# Fitting a three-layer grip onto a helix-turn-helix domain

The target is an HTH domain-containing protein from *Lacticaseibacillus paracasei*; the stretch used here may be one domain of it. The helix-turn-helix is a fold best known for binding DNA. The binder is a minibinder of 63 residues.

Target sequence: MRERLTNLLRTLLDSSASSLSDLGKQFNVTTKTIRNEIQVLNEVLAEKSLPLFDIKRGVAYNHISTQQRHSLSDVLDFDSISQGALTPEQRAVYLLLDLLQATQPVYLVDEQEKMQISKSSMDSDLRNLRADLAKYNLTLTTSPKLGAQIEGVLVQIF

Starting binder sequence: MTEEEKKIVKKYKKLFEKGGDKLPPLIKNALKLEFKDVEKTGLAEYFIKFVKVFDVEKEMLEN

Predicted complex (target, then binder):
């Protein structure tokens, strides 16, 4: 579970109700992203047979009791548990989708932090991704000012 | 999701079941996540852009 997901879970657990708009401001993401991430959290809650967060009129409601919150101690430490879970193939997929879907500059140091990998691993992932993209006449470019971008004829449709 | 977008997603799901193994592993695995994302969110925007960028219909019908 990503660090933002853990922080979102903590925030939702600390209140009986949380506004999606306020969560979007706090985490600097859209309300669509907040809604999607609450759905991911609800999958984890369902696995543990805990009450789900429900969303009504832009507000997420916390139905988890103080007693039930103790059942989430392992999930709240997920960074220590899940840090080595991503395979090189999974990292390539997530990097590709992040680059295609980005609305703001993508900086590789941020991608390293998101995936919890070394610079050496990031450099290897980029080399492999460039090779794969070349088959589609797509170029992966990087710069300190503009970050990482995928460039090519069809990417302009985005 | 519109009815036209539902038809597009259904078309590519059928193509993927028949010819998904013809896709390079990166594209195949990314497309699997795009199907899951559409099913969970009901939003087809990135799915449609993805299938156009990588021309996955052509790839799944050819080697």
């Amino acid at each position: 579970m990503r660090e933002r997901l853990t922080n979102l879970l903590r925030t939702l657990l600390d209140s009986s109700a949380s506004s999606l708009s306020d969560l979007g401001k706090q985490f600097n993401v859209t309300t669509k992203t907040i809604r999607n991430e609450i759905q991911v959290l609800n999958e984890v809650l369902a696995e543990k047979s805990l009450p789900l967060f429900d969303i009504k009129r832009g507000v997420a409601y916390n139905h988890i009791s103080t007693q039930q919150r103790h059942s989430l101690s392992d999930v709240l430490d997920f960074d220590s548990i899940s840090q080595g879970a991503l395979t090189p193939e999974q990292r390539a997929v997530y990097l590709l989708l992040d680059l295609l879907q980005a609305t703001q500059p993508v900086y590789l140091v941020d991608e390293q932090e998101k995936m919890q990998i070394s610079k050496s691993s990031m450099d290897s992932d980029l080399r492999n991704l460039r090779a794969d993209l070349a088959k589609y006449n797509l170029t992966l470019t990087t710069s300190p000012k503009l970050g990482a971008q995928i460039e090519g004829v069809l990417v302009q449709i985005f | 999701m519109t009815e036209e977008e539902k038809k597009i997603v259904k078309k590519y799901k059928k193509l993927f079941e028949k010819g998904g193994d013809k896709l390079p592993p990166l594209i195949k695995n990314a497309l699997k996540l795009e199907f899951k994302d559409v099913e969970k969110t009901g939003l087809a925007e990135y799915f449609i852009k993805f299938v156009k960028v990588f021309d996955v219909e052509k790839e799944m019908l050819e080697n």

Structures and binding outcomes alike are computed here; nothing was measured in a laboratory.

## How the starting design sits

The binder lays its helices 2 and 3 across a largely hydrophobic patch of target helices. From helix 2, binder Leu26 and Leu33 reach target Ala92, Val93, Tyr94, Leu96 and Leu97. From helix 3, binder Phe50 and Phe54 cover Leu97, Leu100, Leu133 and Tyr136. Polar residues work around them: binder Glu34 hydrogen-bonds to target Gln101, Lys49 rests on Phe158, and Glu59 in helix 4 lies against Tyr136.

## The hydrophobic center, helices 2 and 3

Trial 1 makes two swaps, Lys40→Phe + Phe54→Asp. Lys40 has no steady contact with the target, while Phe54 sits among target Leu96, Leu100, Leu133, Tyr136 and Leu138. Scored against the target, the pair shows a large predicted loss in affinity, and the starting design remains the best design so far. The model no longer places the binder reliably. Asp puts a charge where an aromatic ring met mostly hydrophobic side chains, a likely problem, though the share due to Phe40 is unknown.

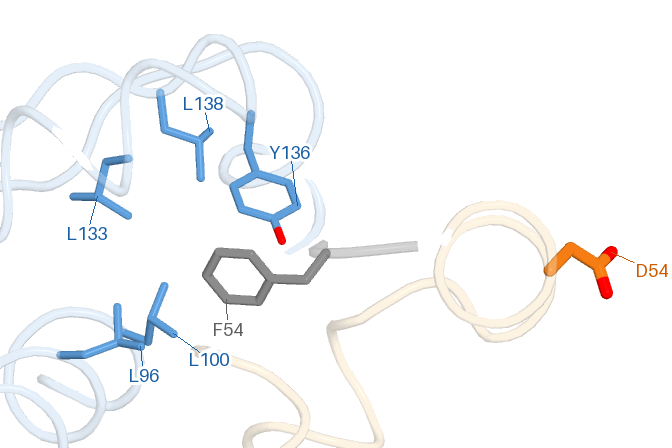
Close-up of Phe54→Asp laid onto the earlier pose, with the old side chain in gray, the new one in orange and target residues Leu96, Leu100, Leu133, Tyr136 and Leu138 in blue. Each close-up shows one of several predicted models, with close polar atoms joined by dashes; only those that persist from model to model count as bonds in the text.

Trial 2 turns to helix 2 with Ile27→Leu + Glu34→Met. Ile27 touches target Tyr136; Glu34 lies along Leu97 and hydrogen-bonds to Gln101. The predicted affinity trails that of the best design so far, which is kept. Leu27 still meets Tyr136, but Met34 only grazes Leu97 and the bond to Gln101 is gone. The likely reason is that Met cannot replace the polar, charged end of Glu.

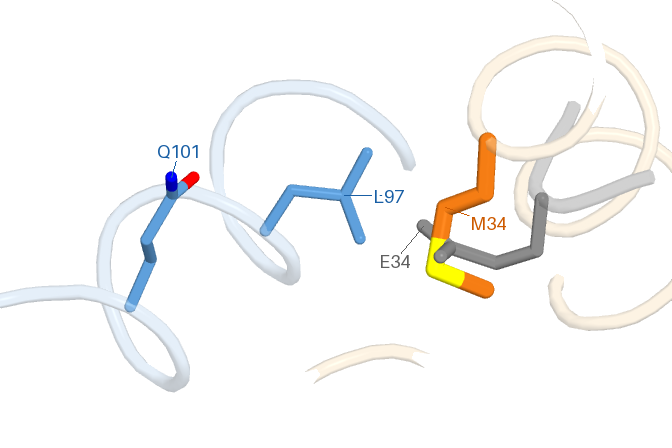
Close-up of Glu34→Met beside target residues Leu97 and Gln101.

Trial 3 combines Leu26→Glu + Ala30→Asn + Leu33→Lys + Glu59→Tyr. Leu26 contacts target Ala92, Val93, Leu96 and Asp132; Ala30 lightly touches Val93, Leu96 and Leu97; Leu33 covers Val93, Tyr94 and Leu97; Glu59 meets Tyr136. The predicted effect is strongly unfavorable for binding, so the best design so far stands. No dependable placement survives. Charged side chains replacing two leucines on a hydrophobic surface probably contribute, but four swaps at once cannot be separated.

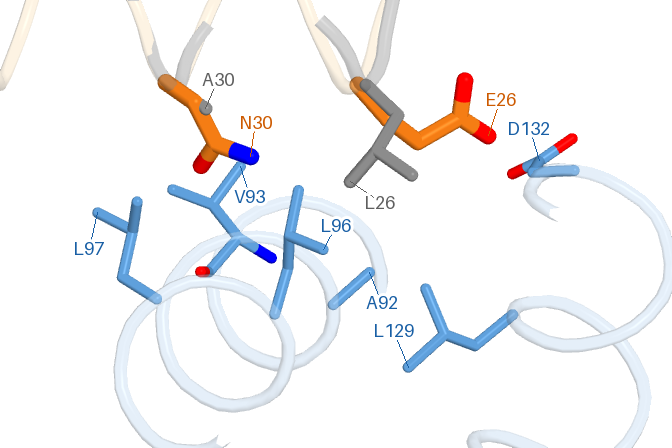
Close-up of Leu26→Glu and Ala30→Asn laid onto the earlier pose, near target residues Ala92, Val93, Leu96, Leu97, Leu129 and Asp132.

Trial 4 makes Leu43→Trp + Phe50→Met. Leu43, in a loop, has no steady target contact; Phe50 lies against target Leu97 and Leu100. Binding is predicted to get weaker, and the best design so far is unchanged. Trp43 finds no steady partner either. Met50 has only light contact with Leu96, Leu97 and Leu100, even though Lys49 gains a hydrogen bond to the backbone of Leu100. Met is hydrophobic but lacks Phe's aromatic ring, which may be why it covers the leucines less well.

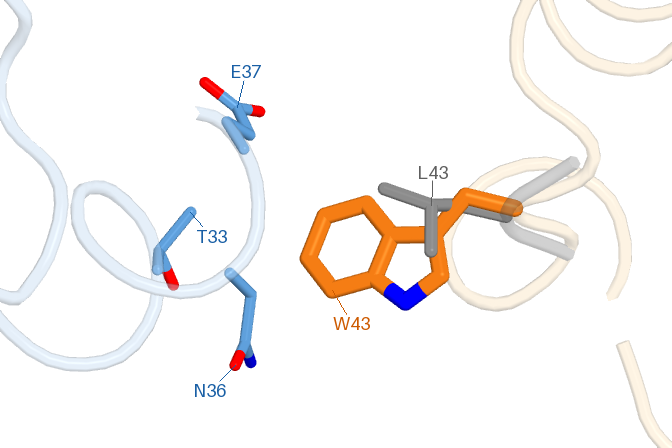
Close-up of Leu43→Trp, with the old binder laid onto the new pose, near target residues Thr33, Asn36 and Glu37.

Trial 5 brings Leu33→Ile + Val53→Ala + Phe54→Met + Glu59→Asp. Leu33 covers target Val93, Tyr94 and Leu97; Val53 touches Leu154 and Phe158; Phe54 fills its place among Leu96, Leu100, Leu133, Tyr136 and Leu138; Glu59 meets Tyr136. Variant against target, the model predicts a large loss in affinity, and the earlier design is retained. Its placement becomes unreliable. Ala and Asp are smaller than what they replace and Met has no ring, so lost coverage is a plausible cause, with no single swap to blame.

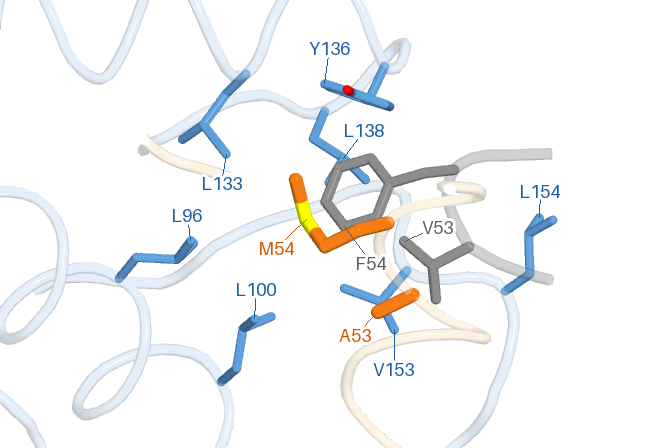
Close-up of Phe54→Met and Val53→Ala, with target residues Leu96, Leu100, Leu133, Tyr136, Leu138, Val153 and Leu154.

Trial 6 pairs Leu26→Val + Phe54→Val. These are the same two hydrophobic anchors: Leu26 on target Ala92, Val93, Leu96 and Asp132, Phe54 on Leu96, Leu100, Leu133, Tyr136 and Leu138. The predicted affinity falls far short of the best design so far, which carries on. Again the pose cannot be trusted. Val keeps the hydrophobic character but is smaller than either original, so missing bulk is the likely fault.

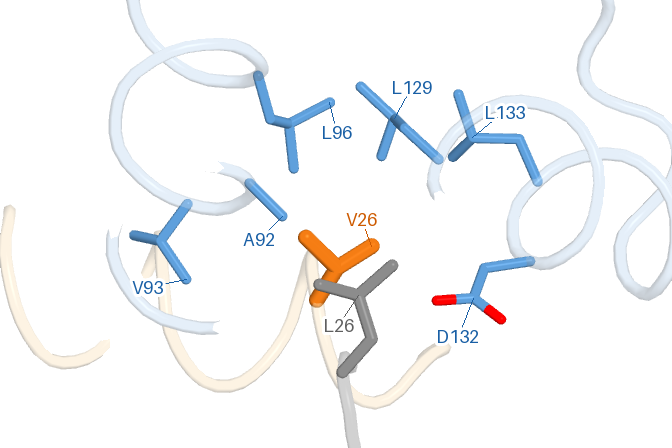
Close-up of Leu26→Val, with target residues Ala92, Val93, Leu96, Leu129, Asp132 and Leu133.

## Around the center, from helix 2 to helix 4

Trial 7 is a single swap, Asn29→Asp. Asn29 only brushes target Val93. The predicted effect is neutral for binding, and the best design so far is not replaced. Asp29 brushes Val93 in the same way, though the pose shifts. With so little contact, the added charge probably has little to act on.

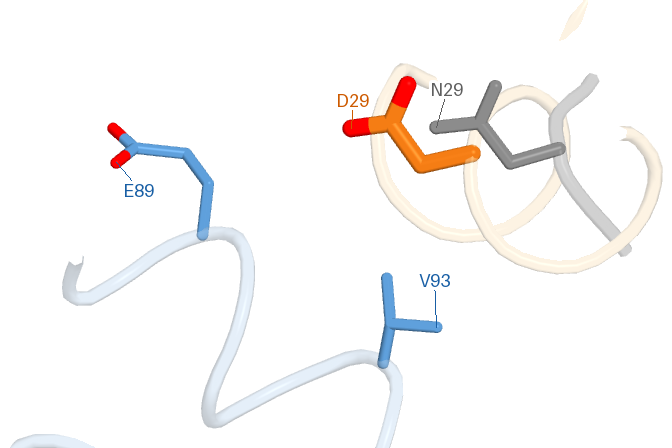
Close-up of Asn29→Asp near target residues Glu89 and Val93.

Trial 8 tests Lys49→Met alone. Lys49 lies against target Phe158. Binding is predicted to get weaker, so the swap is dropped. Met49 has slight contact with Leu100 and Ile157 instead, and binder Leu33 loses Val93 as the pose shifts. Those losses fit the result, but the contacts do not show why Met, itself hydrophobic, fails to hold Phe158.

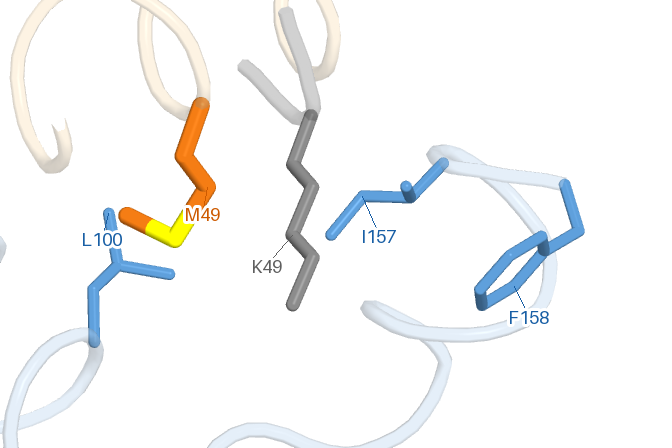
Close-up of Lys49→Met, with target residues Leu100, Ile157 and Phe158.

Trial 9 tests Glu59→Val alone. Glu59 sits against target Tyr136. The model predicts a large loss in affinity, and the best design so far keeps its Glu. The binder's placement is no longer dependable. Val is shorter and uncharged, so it probably cannot stand in for Glu beside the tyrosine.

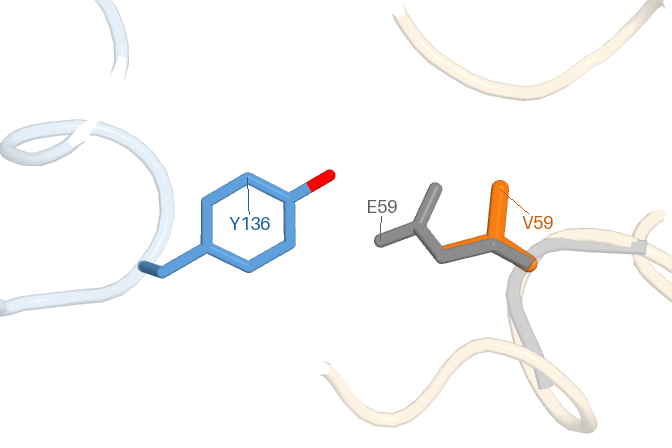
Close-up of Glu59→Val laid onto the earlier pose, beside target residue Tyr136.

Trial 10 joins Glu34→Asp + Phe54→Trp. Glu34 touches target Leu97 and hydrogen-bonds to Gln101; Phe54 lies among Leu96, Leu100, Leu133, Tyr136 and Leu138. The predicted affinity trails far behind the best design so far, which stays in place. No reliable pose emerges. Asp is shorter than Glu and Trp larger than Phe, so either could spoil the fit; the trial cannot say which.

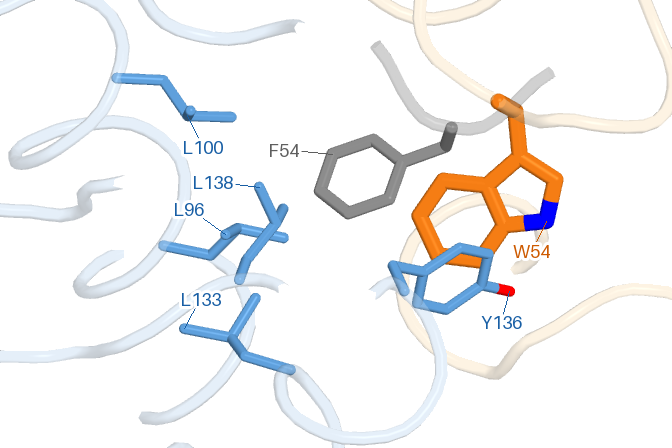
Close-up of Phe54→Trp laid onto the earlier pose, with target residues Leu96, Leu100, Leu133, Tyr136 and Leu138.

Trial 11 isolates one anchor with Leu26→Phe. Leu26 contacts target Ala92, Val93, Leu96 and Asp132. The predicted effect is strongly unfavorable for binding, and Leu26 is kept. The pose is lost here too. Phe is hydrophobic but larger, which suggests that the space here is limited.

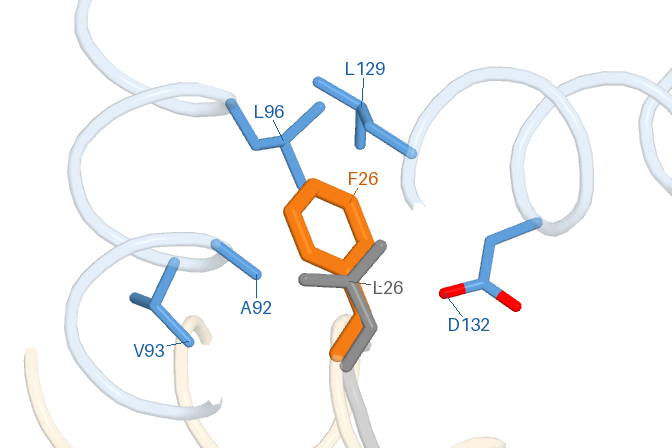
Close-up of Leu26→Phe laid onto the earlier pose, with target residues Ala92, Val93, Leu96, Leu129 and Asp132.

## The polar edge, from the end of helix 2 into helix 3

Trial 12 is Lys40→Arg. Lys40 has no steady target contact. Binding is predicted to get stronger, and this variant becomes the best design so far. Arg40 hydrogen-bonds to the backbone of target Asp74. The pose shifts, and Lys49 trades Phe158 for a hydrogen bond to the backbone of Leu100. Arg can form more hydrogen bonds than Lys, which may explain the gain.

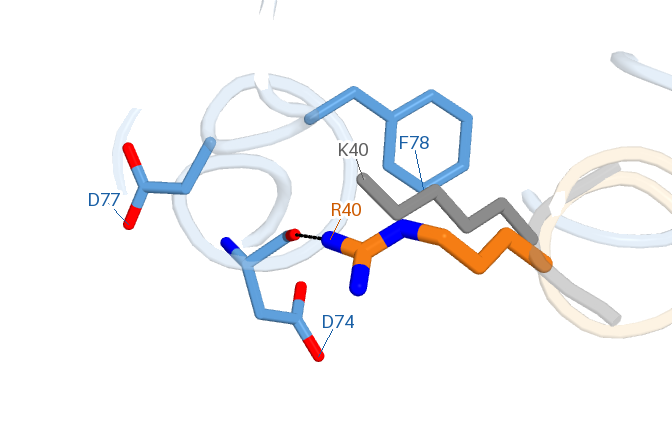
Close-up of Lys40→Arg, with the old binder laid onto the new pose, near target residues Asp74, Asp77 and Phe78.

Trial 13 adds Glu45→Lys + Asp55→Asn to that design. Neither original residue has a steady target contact. The model predicts a gain in affinity, and both swaps are carried forward. Lys45 touches target Val40 and forms a salt bridge with Glu43, while Asn55 stays free of the target. Opposite charges meeting at Glu43 are a likely help, but the two swaps were not tested apart.

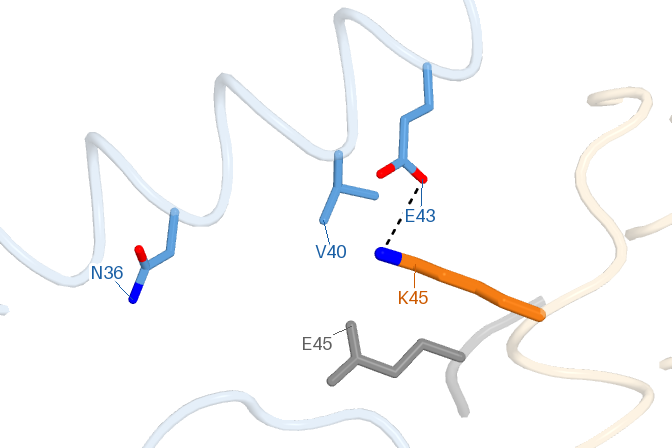
Close-up of Glu45→Lys, with target residues Asn36, Val40 and Glu43.

Trial 14 makes Asn29→Asp + Tyr46→Asn. Asn29 brushes target Val93; Tyr46 touches Val40 and Gln101. The predicted affinity about equals that of the best design so far, which is left as it is. Asp29 still brushes Val93, and Asn46 keeps Gln101 but gives up Val40. Arg40 also loses its hydrogen bonds to the backbone of Asp74 and Val75. The contacts do not explain why these losses cost so little.

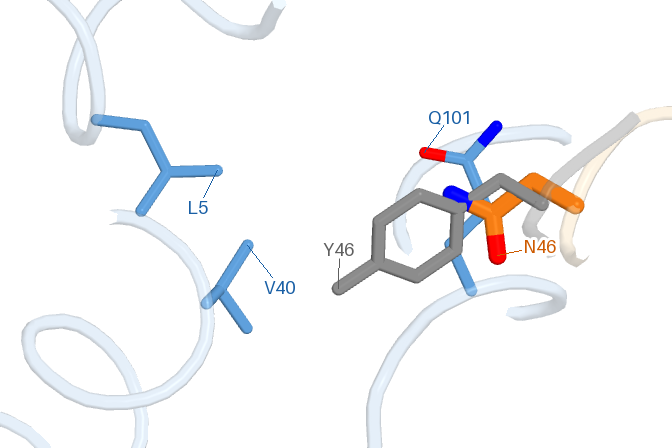
Close-up of Tyr46→Asn, with target residues Leu5, Val40 and Gln101.

Trial 15 makes Lys14→Glu + Lys36→Glu + Tyr46→Asn + Glu62→Ser. Lys14, Lys36 and Glu62 have no steady target contact; Tyr46 touches target Val40 and Gln101. The predicted effect is favorable for binding, and all four swaps enter the best design so far. Asn46 keeps Gln101 and Glu36 grazes Thr66. As the pose shifts, binder Asp37 leaves target Met1 for Ser65 and the backbone of Thr66, and Leu33 also reaches Thr66. These new contacts may account for the gain, but no single swap can claim it.

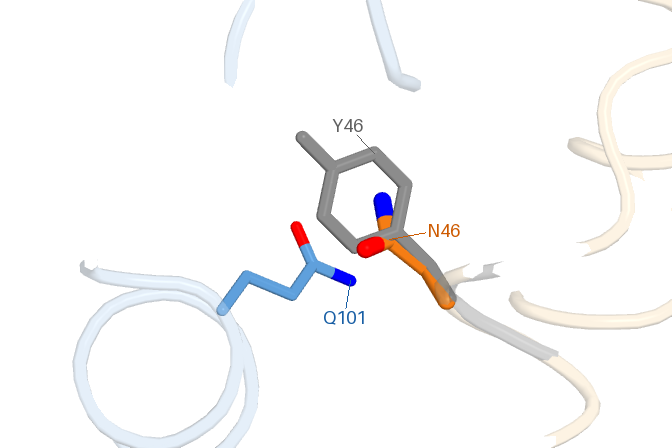
Close-up of Tyr46→Asn, with the old binder laid onto the new pose, beside target residue Gln101.

Trial 16 pairs Asp37→Leu + Phe54→Met. Asp37 now contacts target Ser65 and Thr66, with hydrogen bonds to Thr66; Phe54 touches Leu96, Leu133, Tyr136 and Leu138. Binding is predicted to get much weaker, and the best design so far is unaltered. Leu37 has no steady contact, and Met54 reaches Leu100, Tyr136 and Leu138 but not Leu96 or Leu133. Leu cannot make Asp's side-chain hydrogen bonds, a probable part of the loss, with Met54's share unresolved.

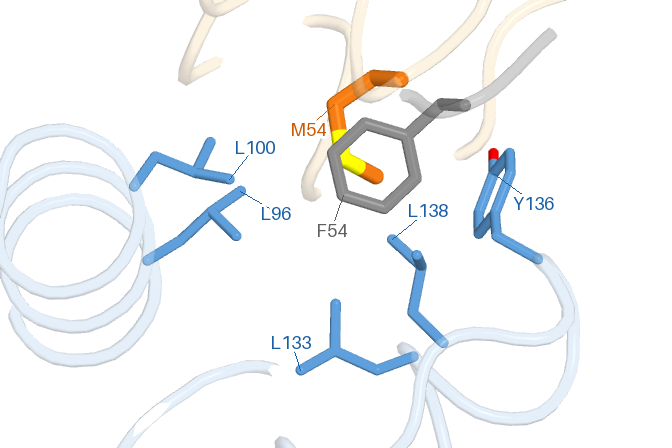
Close-up of Phe54→Met, with target residues Leu96, Leu100, Leu133, Tyr136 and Leu138.

Trial 17 is Arg40→Trp. In the current pose Arg40 touches target Leu13 and Arg69, hydrogen-bonds to Thr66, and shares a backbone-to-backbone hydrogen bond with Ser16. The model predicts a large loss in affinity, and Arg40 stays. Placement becomes unreliable. Trp is bulky, aromatic and uncharged, probably a poor replacement for a flexible, charged side chain at this polar edge.

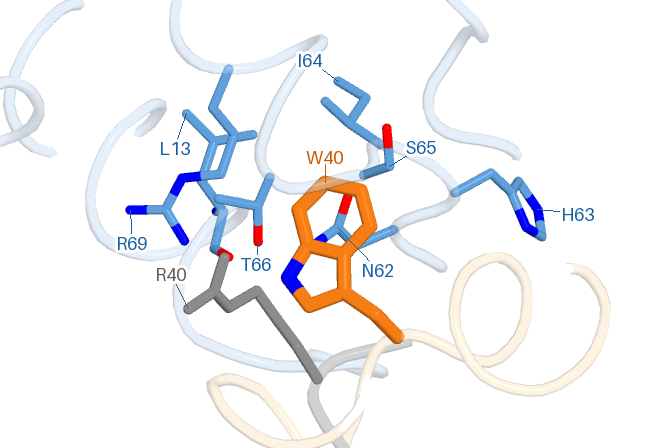
Close-up of Arg40→Trp laid onto the earlier pose, near target residues Leu13, Asn62, His63, Ile64, Ser65, Thr66 and Arg69.

## The overall best design

The best design overall is the one from trial 15. It combines Lys14→Glu, Lys36→Glu, Lys40→Arg, Glu45→Lys, Tyr46→Asn, Asp55→Asn and Glu62→Ser, and its predicted affinity is far above that of the start.

Final binder sequence: MTEEEKKIVKKYKELFEKGGDKLPPLIKNALKLEFEDVERTGLAKNFIKFVKVFNVEKEMLSN

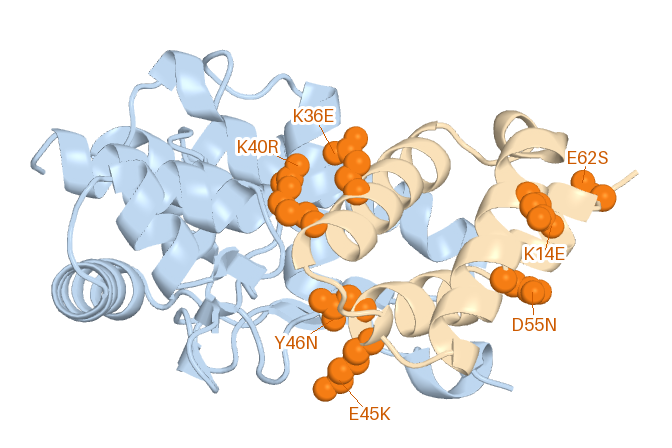
The whole final complex, with the target in pale blue, the binder in pale orange and the side chains that differ from the start as orange spheres.

## What this target wants from a binder

The predictions favor a hydrophobic center with a close fit. Leu26 is the clearest case: Phe alone is costly there, and variants with Val or Glu also fail, though alongside other swaps. Phe54 looks just as important, since every variant with Asp, Met, Val or Trp there falls far behind, but each carried another swap. Phe at 50 and Leu at 33 also appear worth keeping, with the same caution.

Around that center, the predictions favor particular polar side chains. Glu59 suits Tyr136, and replacing it with Val alone is costly. Glu34 can hydrogen-bond to Gln101, and Lys49 is better than Met. At the edge, Arg40 is better than either Lys or Trp, and Asp37 suits Ser65 and Thr66, although its removal was tested only together with a change at Phe54.

Some positions are more forgiving: Asn29 accepts Asp with no predicted change, and Asn46 is compatible with the best design. The Lys45 salt bridge came with a gain but is absent from the final predicted interface, so it is a weaker lesson. What to avoid is charge in the hydrophobic center, a change of size at Leu26, and the loss of polar groups that already have partners.